The target, the ricin B-type lectin domain of probable alpha-galactosidase A from Aspergillus terreus: RVDAVSTGIVFNTASGNCLTGDAAGVGFAPCTGGEKQIWQVRGSELRPLSLLGECLTADGTRLSLRPCAGDEAQMWSYHISGNLKSGHEGGCLTEGHGVASCGWELNSQVFGLPSGVRVSG

The starting binder, an antibody Fv: VH: QVQLVQSGAEVKKPGASVKVSCKASGYTFTFHSIHWVRQAPGQGLEWMGYIYPADGTTKYNEKFRGKATMTSDTSASTAYMELSSLRSDDTAVYYCARDSGSDGYPAYWGQGTTVTVSS VL: DIVMTQSPSTLSASVGDRVTITCKASQDGNKLNAWYQQKPGKAPKLLISDIDKLQSGVPSRFSGSGSGTEFTLTISSLQPDDFATYFCQQKGKNGATFGQGTKLEIK

Predicted complex (target, then binder):
Amino acid sequence: RVDAVSTGIVFNTASGNCLTGDAAGVGFAPCTGGEKQIWQVRGSELRPLSLLGECLTADGTRLSLRPCAGDEAQMWSYHISGNLKSGHEGGCLTEGHGVASCGWELNSQVFGLPSGVRVSG
Amino acid sequence: QVQLVQSGAEVKKPGASVKVSCKASGYTFTFHSIHWVRQAPGQGLEWMGYIYPADGTTKYNEKFRGKATMTSDTSASTAYMELSSLRSDDTAVYYCARDSGSDGYPAYWGQGTTVTVSS
Amino acid sequence: DIVMTQSPSTLSASVGDRVTITCKASQDGNKLNAWYQQKPGKAPKLLISDIDKLQSGVPSRFSGSGSGTEFTLTISSLQPDDFATYFCQQKGKNGATFGQGTKLEIK
């Protein structure tokens, strides 16, 4: 399967903070344009430019970076609502918490992604 | 198994306040929102709002803004809903409900708490 | 905000009948509709989420459909256990709204 690779920031549209990841962990911080805030979206995977062998992973209620293994917990779908939903249990990326149930356009769960990312339903 | 157990029935006079508790078990408390819904005798369901215990974020039906206060205690896996300045038309059964996850609808309901407001 | 209007308010039907309950939203919305069943003295039960997603443990005779502002709950062959009150719900940006309910009674 051949998917486009989109590269850029992942940001919360309400707060303006950027998804930030490196070897120390993953979370949200003010956008700086730095490498730790640049992500490659490869199909359903989000890989930080600083650690391209690692995938954003839904780890219970927490986010982590783990070696990409094709797990449902590393599959994210970007929805027209602005949500990023995990393939594992359907939880939403949530600024300030990690992963939680999806609310309808809840400010902490609405994200902008790089142009070219496929939008689901 | 998901279970929500609510505090017992309350009888109050007009002007008083009441705080209903909703103790959750069988799931990770901070993963899900808790909705509050009321049902007056012989009437339909009325959505009051929800809280996300993870960060305390709330959304209220505007009818209840300033009337209802939703809080939670993560260490006790318990959500609370406080009603102030009670009136006789606040007499109702009050339900808490955990959301369905990715769809966000109230899905797992407590047994309800009857609040009766009479002089 | 959005008003959800159910029709009919009361429906009398016999076991085996196909029944349809309609819910209309006052404004257009995308992921608006869920359906609940409530029996006397009991909490509501979620039957269908997001228009047509049947919940685990709900019999397949229940189905949902709709688009725009109009949504439908259908019971293909009514069973004795199905006599109850049914509520639709819309979820939107500023919260959620229930319809006024439809009481399904035995004829």

The site centred on a target loop running from S101 to Q109, with strand residues such as H97 and A100 alongside. In the starting model, heavy-chain F31, H32, Y52 and D99 gathered around target S101, while light-chain K91 and K93 lay against target W104 and E105, respectively. Residues are numbered sequentially along each chain, not by an antibody scheme. Every structure and every effect on binding here was computed rather than measured.

## Design 1: heavy-chain D55E

Heavy-chain D55, in CDR-H2, had no steady contact with the target. Introducing D55E brought an improvement in predicted binding, and this became the working design. The glutamate hydrogen-bonded to target S108, and heavy-chain Y52 gained contacts with target S101 and C102. The charge was unchanged, so the benefit probably came from the reach of one extra methylene.

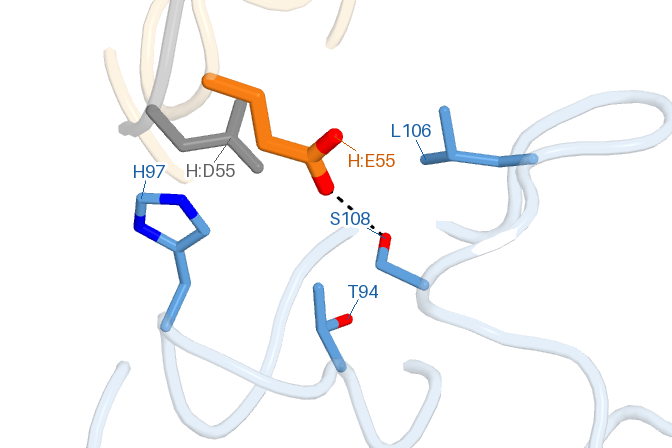
Heavy-chain D55E near target H97, L106 and S108, with the old side chain gray, the new one orange and target residues blue. The close-ups each come from a single predicted structure, whose polar contacts are dashed; the discussion ignores those that don't recur across predictions.

## Design 2: heavy-chain F31H/S100T, light-chain N94A

Heavy-chain F31, in CDR-H1, rested on target T61 and V99 through S101, while heavy-chain S100 and light-chain N94 had no stable partners. Predicted binding after the three changes was slightly stronger, and all were kept. Heavy-chain H31 stayed against target T61 and A100 and added a hydrogen bond to the target H97 backbone. A polar ring may suit that spot, though it was not tested apart from the other two changes, which made no lasting contact.

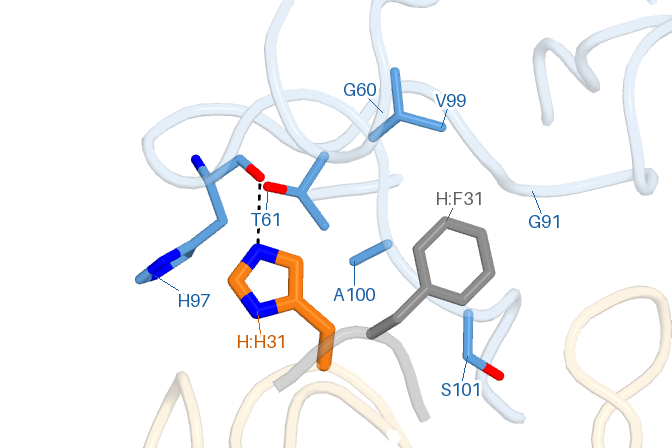
Heavy-chain F31H beside target T61, H97, A100 and S101.

## Design 3: heavy-chain G101L/D103G/G104Y

These CDR-H3 residues had bonded through their backbones, heavy-chain G101 and G104 to target C102 and heavy-chain D103 to target W104. The variant was predicted to associate far more readily than the working design, and replaced it.

Heavy-chain L101 kept its backbone bond and nestled against target G91, A100 and S101. Heavy-chain Y104 covered target C102 through W104 and hydrogen-bonded to the target G103 backbone, while heavy-chain G103 only grazed the surface. The larger side chains probably filled space that glycine had left empty, but the credit belongs to the three changes together.

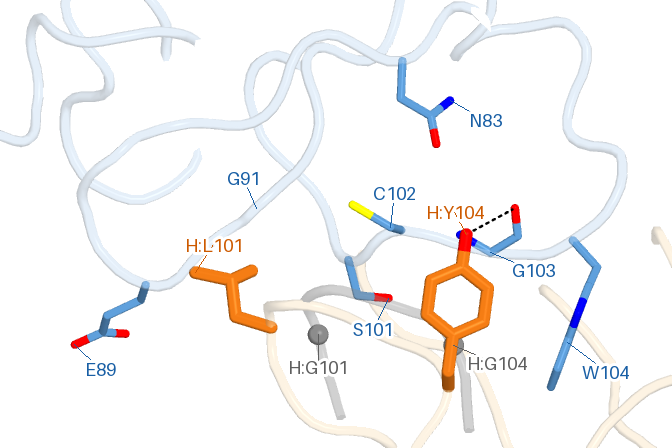
Heavy-chain G101L and G104Y around target G91 and S101 through W104.

## Design 4: heavy-chain H35V/T100Y, light-chain G92F

Heavy-chain H35 and the backbone of light-chain G92 both held target W104, and heavy-chain T100 brushed target S101. Together, the changes severely impaired predicted binding and were dropped. No reliable pose emerged, so contacts could not explain the loss. Reshaping the space around the target's tryptophan was one possible cause.

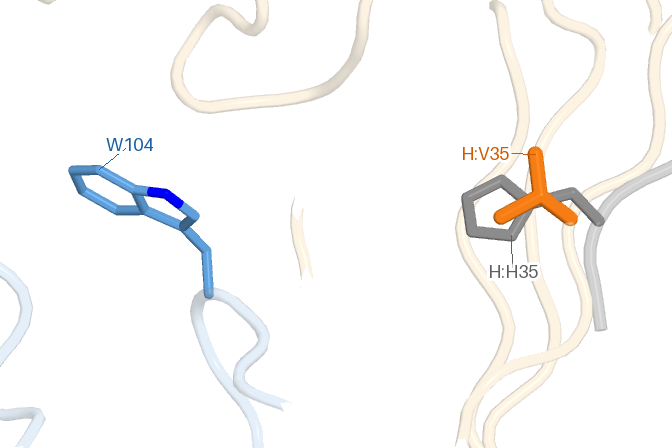
Heavy-chain H35V with target W104.

## Design 5: heavy-chain P106L

Heavy-chain P106, in CDR-H3, made no steady target contact. Replacing it with leucine gave a steep decline in predicted binding, so the proline stayed. The leucine found no partner either, but heavy-chain Y50 lost target G103, and heavy-chain K59 lost both its packing on target W104 and its salt bridge to target E105. Proline restricts the backbone and may have held the loop in a shape that the wider interface needed.

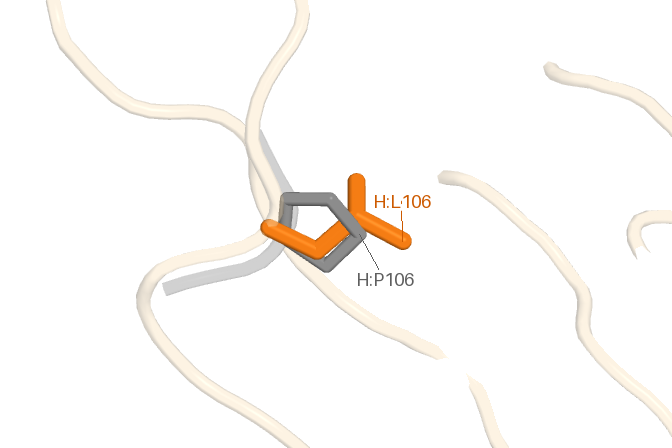
Heavy-chain P106L, with no target residue close enough to be drawn.

## Design 6: heavy-chain H32Y/Y104H, light-chain G92S

Heavy-chain H32 touched target S101, heavy-chain Y104 covered target C102 through W104, and the light-chain G92 backbone bonded to target W104. Modelled binding after these changes was weaker, and the working design stood. Heavy-chain H104 and light-chain S92 preserved the old contacts, but heavy-chain Y32 leaned on target T61 instead, and heavy-chain H31 and Y52 lost hydrogen bonds to target S101. Either that rearrangement or the smaller, more polar ring of heavy-chain H104 could have been responsible.

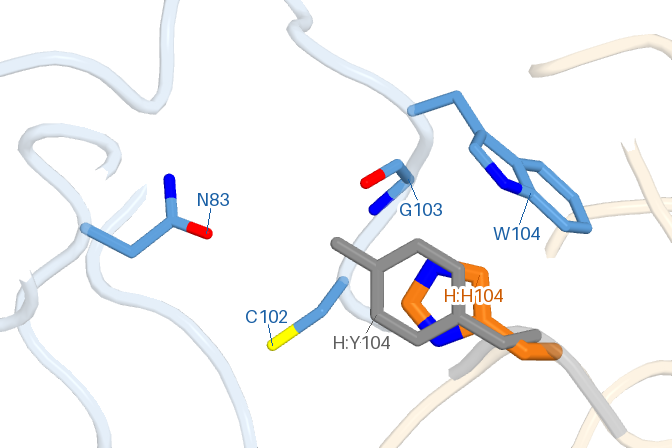
Heavy-chain Y104H beside target N83, C102, G103 and W104.

## Design 7: heavy-chain S102R

Heavy-chain S102 shared a backbone hydrogen bond with target E89 and touched target G90. The arginine variant was expected to associate about as readily as the working design and was not adopted. The new residue lay against both target residues, without the backbone bond and without a salt bridge to the glutamate. Simply placing opposite charges near each other was apparently not enough.

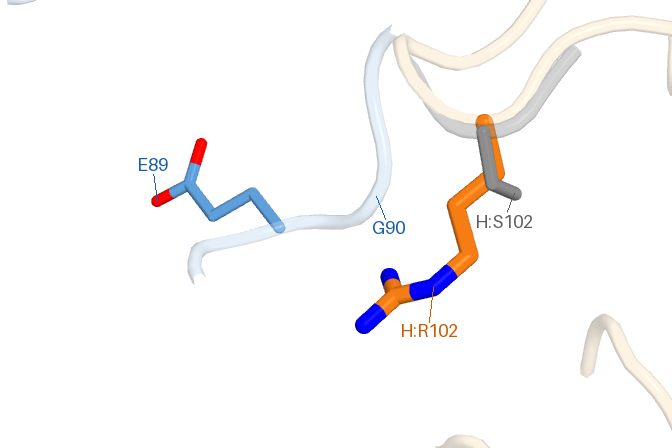
Heavy-chain S102R next to target E89 and G90.

## Design 8: heavy-chain H31D/S102G/Y104F

Heavy-chain H31 contacted target T61, H97, A100 and S101, heavy-chain S102 met target E89 and G90, and heavy-chain Y104 spanned target C102 through W104. The changes had essentially no effect on predicted binding and were not kept. Heavy-chain D31 hydrogen-bonded to target T61 and H97, and the glycine retained its backbone bond. Heavy-chain F104 kept the ring's packing without the bond to target G103, suggesting that the ring mattered more than the hydroxyl, unless the other changes compensated.

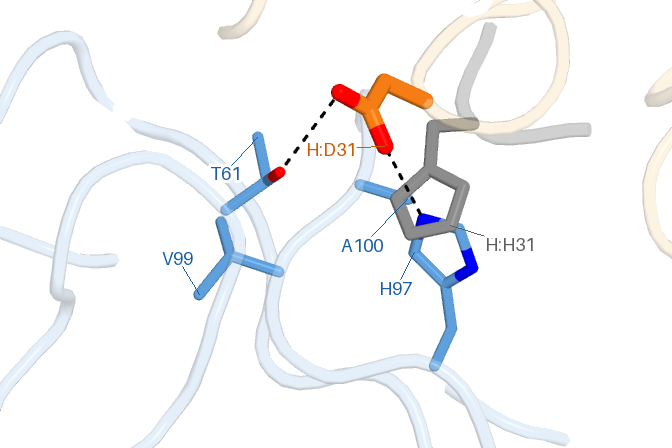
Heavy-chain H31D among target T61, H97, V99 and A100.

## Design 9: heavy-chain Y52A/S102G, light-chain G95P

Heavy-chain Y52 hydrogen-bonded to target S101 and lay against it and target G103 and L106. Heavy-chain S102 sat by target E89 and G90, and light-chain G95 skimmed target W104. Changing all three produced a large decline in computed binding, and the design was discarded.

Heavy-chain A52 reached only target L106, light-chain P95 had no steady contact, and heavy-chain H35 and K59 let go of target W104. Losing the ring and stiffening CDR-L3 were both plausible causes.

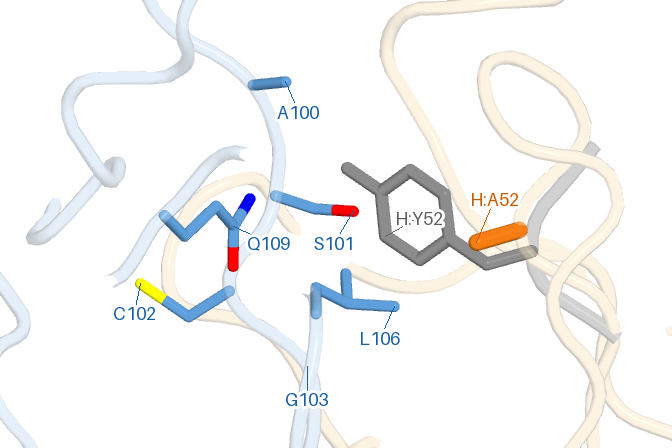
Heavy-chain Y52A in the three-change design, near target S101, G103 and L106.

## Design 10: heavy-chain Y52A

Here the only change removed the heavy-chain Y52 ring from target S101, G103 and L106. Predicted binding was probably weaker, so the tyrosine stayed. The alanine again touched only target L106 and was presumably too small to cover the loop. This uncertain loss seemed insufficient to account for all of design 9's decline.

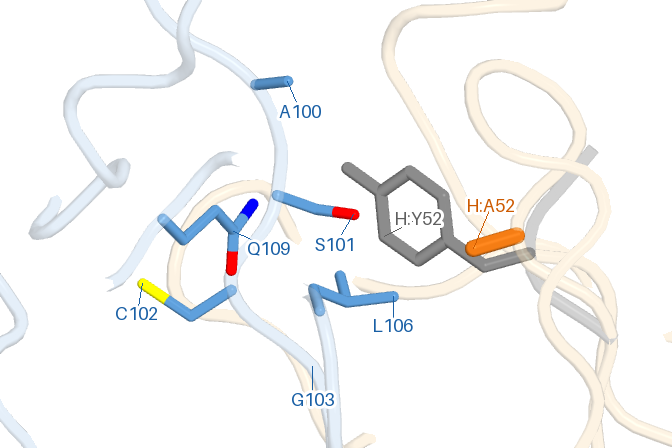
Heavy-chain Y52A alone, near target S101, G103 and L106.

## Design 11: heavy-chain S102G

Heavy-chain S102, the neighbour of target E89 and G90, was also changed by itself. The glycine variant was modelled as associating about as readily as the working design, which was retained. The bond to target E89 survived, as it needed no side chain.

Heavy-chain Y52 lost its hydrogen bonds to target S101 at no evident cost, hinting that its value lay in packing. For design 9, suspicion shifted toward light-chain G95P or the combination of changes.

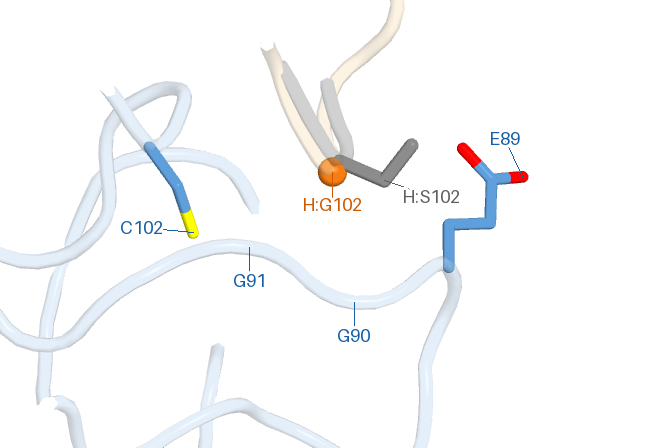
Heavy-chain S102G beside target E89, G90, G91 and C102.

## Design 12: heavy-chain Y50M/E55W/T100S

Heavy-chain Y50 rested on target G103 and W104 and bonded to the latter's backbone. Heavy-chain E55 touched target L106 and bonded to target S108, while heavy-chain T100 scarcely reached target S101. These changes impaired predicted binding and were set aside.

Heavy-chain W55 spread over target T94, H97, L106 and S108, and heavy-chain M50 still touched target W104. Both positions lost their hydrogen bonds, however, and heavy-chain K59 lost its salt bridge. The broader packing apparently did not repay the missing polar contacts.

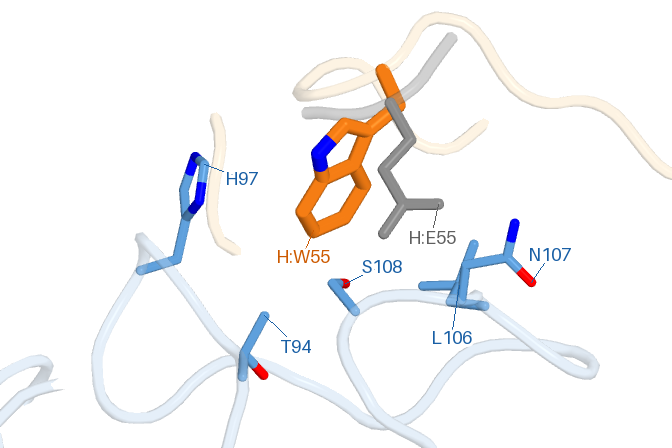
Heavy-chain E55W near target T94, H97, L106 and S108.

## Design 13: heavy-chain E55V/D99L/Y104F

Heavy-chain E55, D99 and Y104 hydrogen-bonded to target S108, S101 and G103, respectively. Making all three nonpolar led to a sharp decline in predicted binding, and none of the changes was kept. The model gave no dependable pose from which to read contacts. Since the phenylalanine had been tolerated in design 8, the loss of one or both acidic residues was the likelier cause.

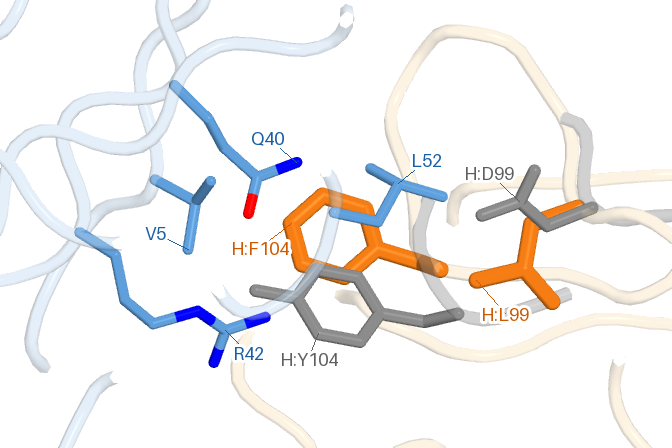
Heavy-chain Y104F and D99L, with the old binder laid onto the new pose and target V5, Q40, R42 and L52 drawn.

## Design 14: heavy-chain Y104M

Heavy-chain Y104 lay along target C102 through W104 and bonded to the target G103 backbone. Computed binding after Y104M was far weaker, and the tyrosine remained. Methionine touched the same residues without the hydrogen bond, while heavy-chain Y50, E55 and K59 each lost a contact. Phenylalanine had lacked that bond too, so the better explanation seemed to be that a flexible chain could not stand in for a flat, rigid ring.

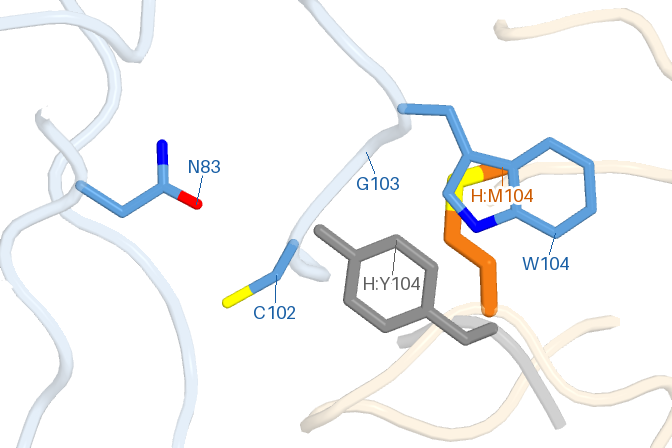
Heavy-chain Y104M beside target N83, C102, G103 and W104.

## Design 15: heavy-chain A54V

Heavy-chain A54, in CDR-H2, sat against target H97. The valine variant was predicted to associate less readily than the working design and was dropped. Valine added a contact with target L106, but heavy-chain T57 lost its own contact there, and heavy-chain H35 and Y50 came away from target W104 and G103, respectively. The branched side chain may have wedged the surfaces apart.

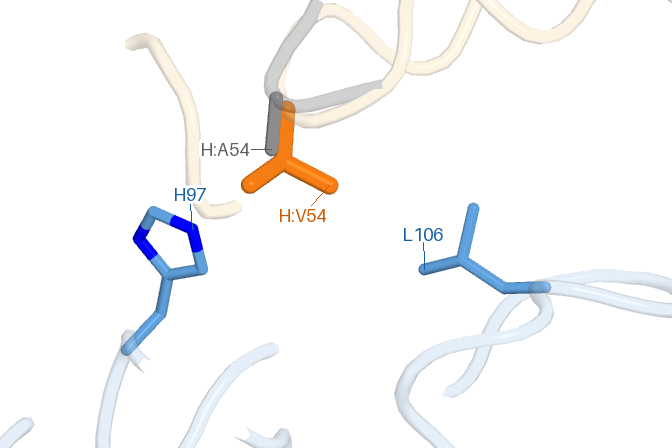
Heavy-chain A54V with target H97 and L106.

## Design 16: heavy-chain Y52A/S102G/Y104P

Between them, heavy-chain Y52 and Y104 covered target S101 through W104 and L106, while heavy-chain S102 met target E89 and G90. The combination greatly impaired predicted binding and was not carried forward. With no trustworthy pose, there were no contacts to interpret. Removing both rings and constraining CDR-H3 with a proline probably took away too much of the fit.

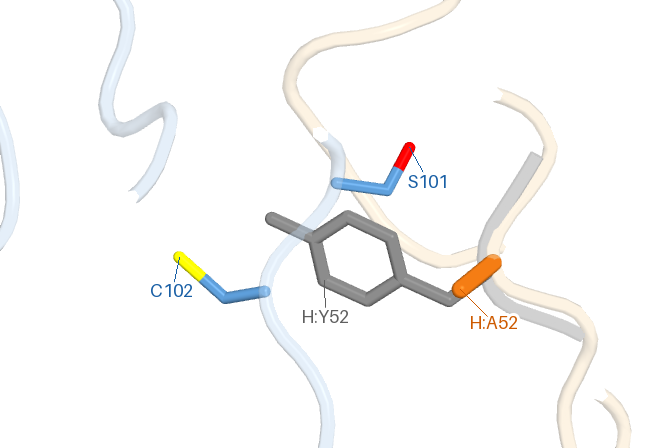
Heavy-chain Y52A, with the old binder laid onto the new pose and target S101 and C102 drawn.

## What this target wants

The best overall was design 3, with far stronger predicted binding than the start and a confidently modelled interface. It carried heavy-chain F31H/D55E/S100T/G101L/D103G/G104Y and light-chain N94A.

Its sequence: VH: QVQLVQSGAEVKKPGASVKVSCKASGYTFTHHSIHWVRQAPGQGLEWMGYIYPAEGTTKYNEKFRGKATMTSDTSASTAYMELSSLRSDDTAVYYCARDTLSGYYPAYWGQGTTVTVSS VL: DIVMTQSPSTLSASVGDRVTITCKASQDGNKLNAWYQQKPGKAPKLLISDIDKLQSGVPSRFSGSGSGTEFTLTISSLQPDDFATYFCQQKGKAGATFGQGTKLEIK

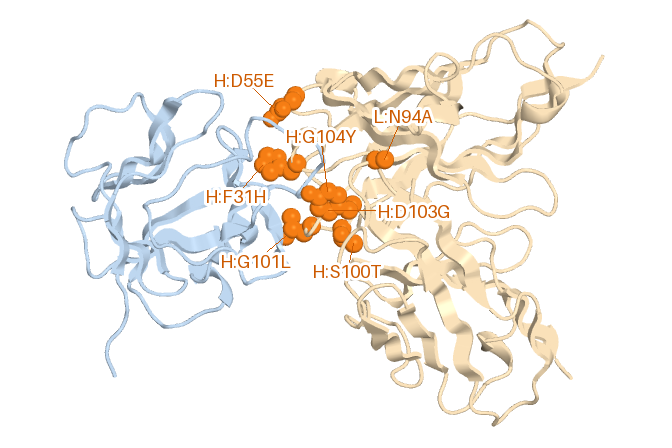
The whole final complex, with the target pale blue, the binder pale orange and side chains that differ from the start as orange spheres.

The predictions favored a binder that closely wrapped the target loop from S101 to S108. In CDR-H3, that meant leucine at heavy-chain 101 and a six-membered aromatic ring at heavy-chain 104, introduced together with glycine at heavy-chain 103. In CDR-H2, it meant a glutamate at heavy-chain 55 long enough to reach target S108, a small residue at heavy-chain 54, and probably the tyrosines at heavy-chain 50 and 52.

The favored interface also kept heavy-chain D99 bonded to target S101 and heavy-chain K59 paired with target E105. Target W104 was surrounded by residues including heavy-chain H35, W47 and Y50 and light-chain K91 and G92, though none of these supporting positions was tested alone. There was more freedom at heavy-chain 102, which accepted glycine or arginine, and apparently at heavy-chain 31.

The predictions argued against trading the heavy-chain 104 ring for a flexible chain, adding bulk at heavy-chain 54, or swapping several hydrogen-bonding residues for hydrophobic ones. They also favored keeping heavy-chain P106 and possibly light-chain G95, which had little or no contact with the target but may have shaped the loops that did.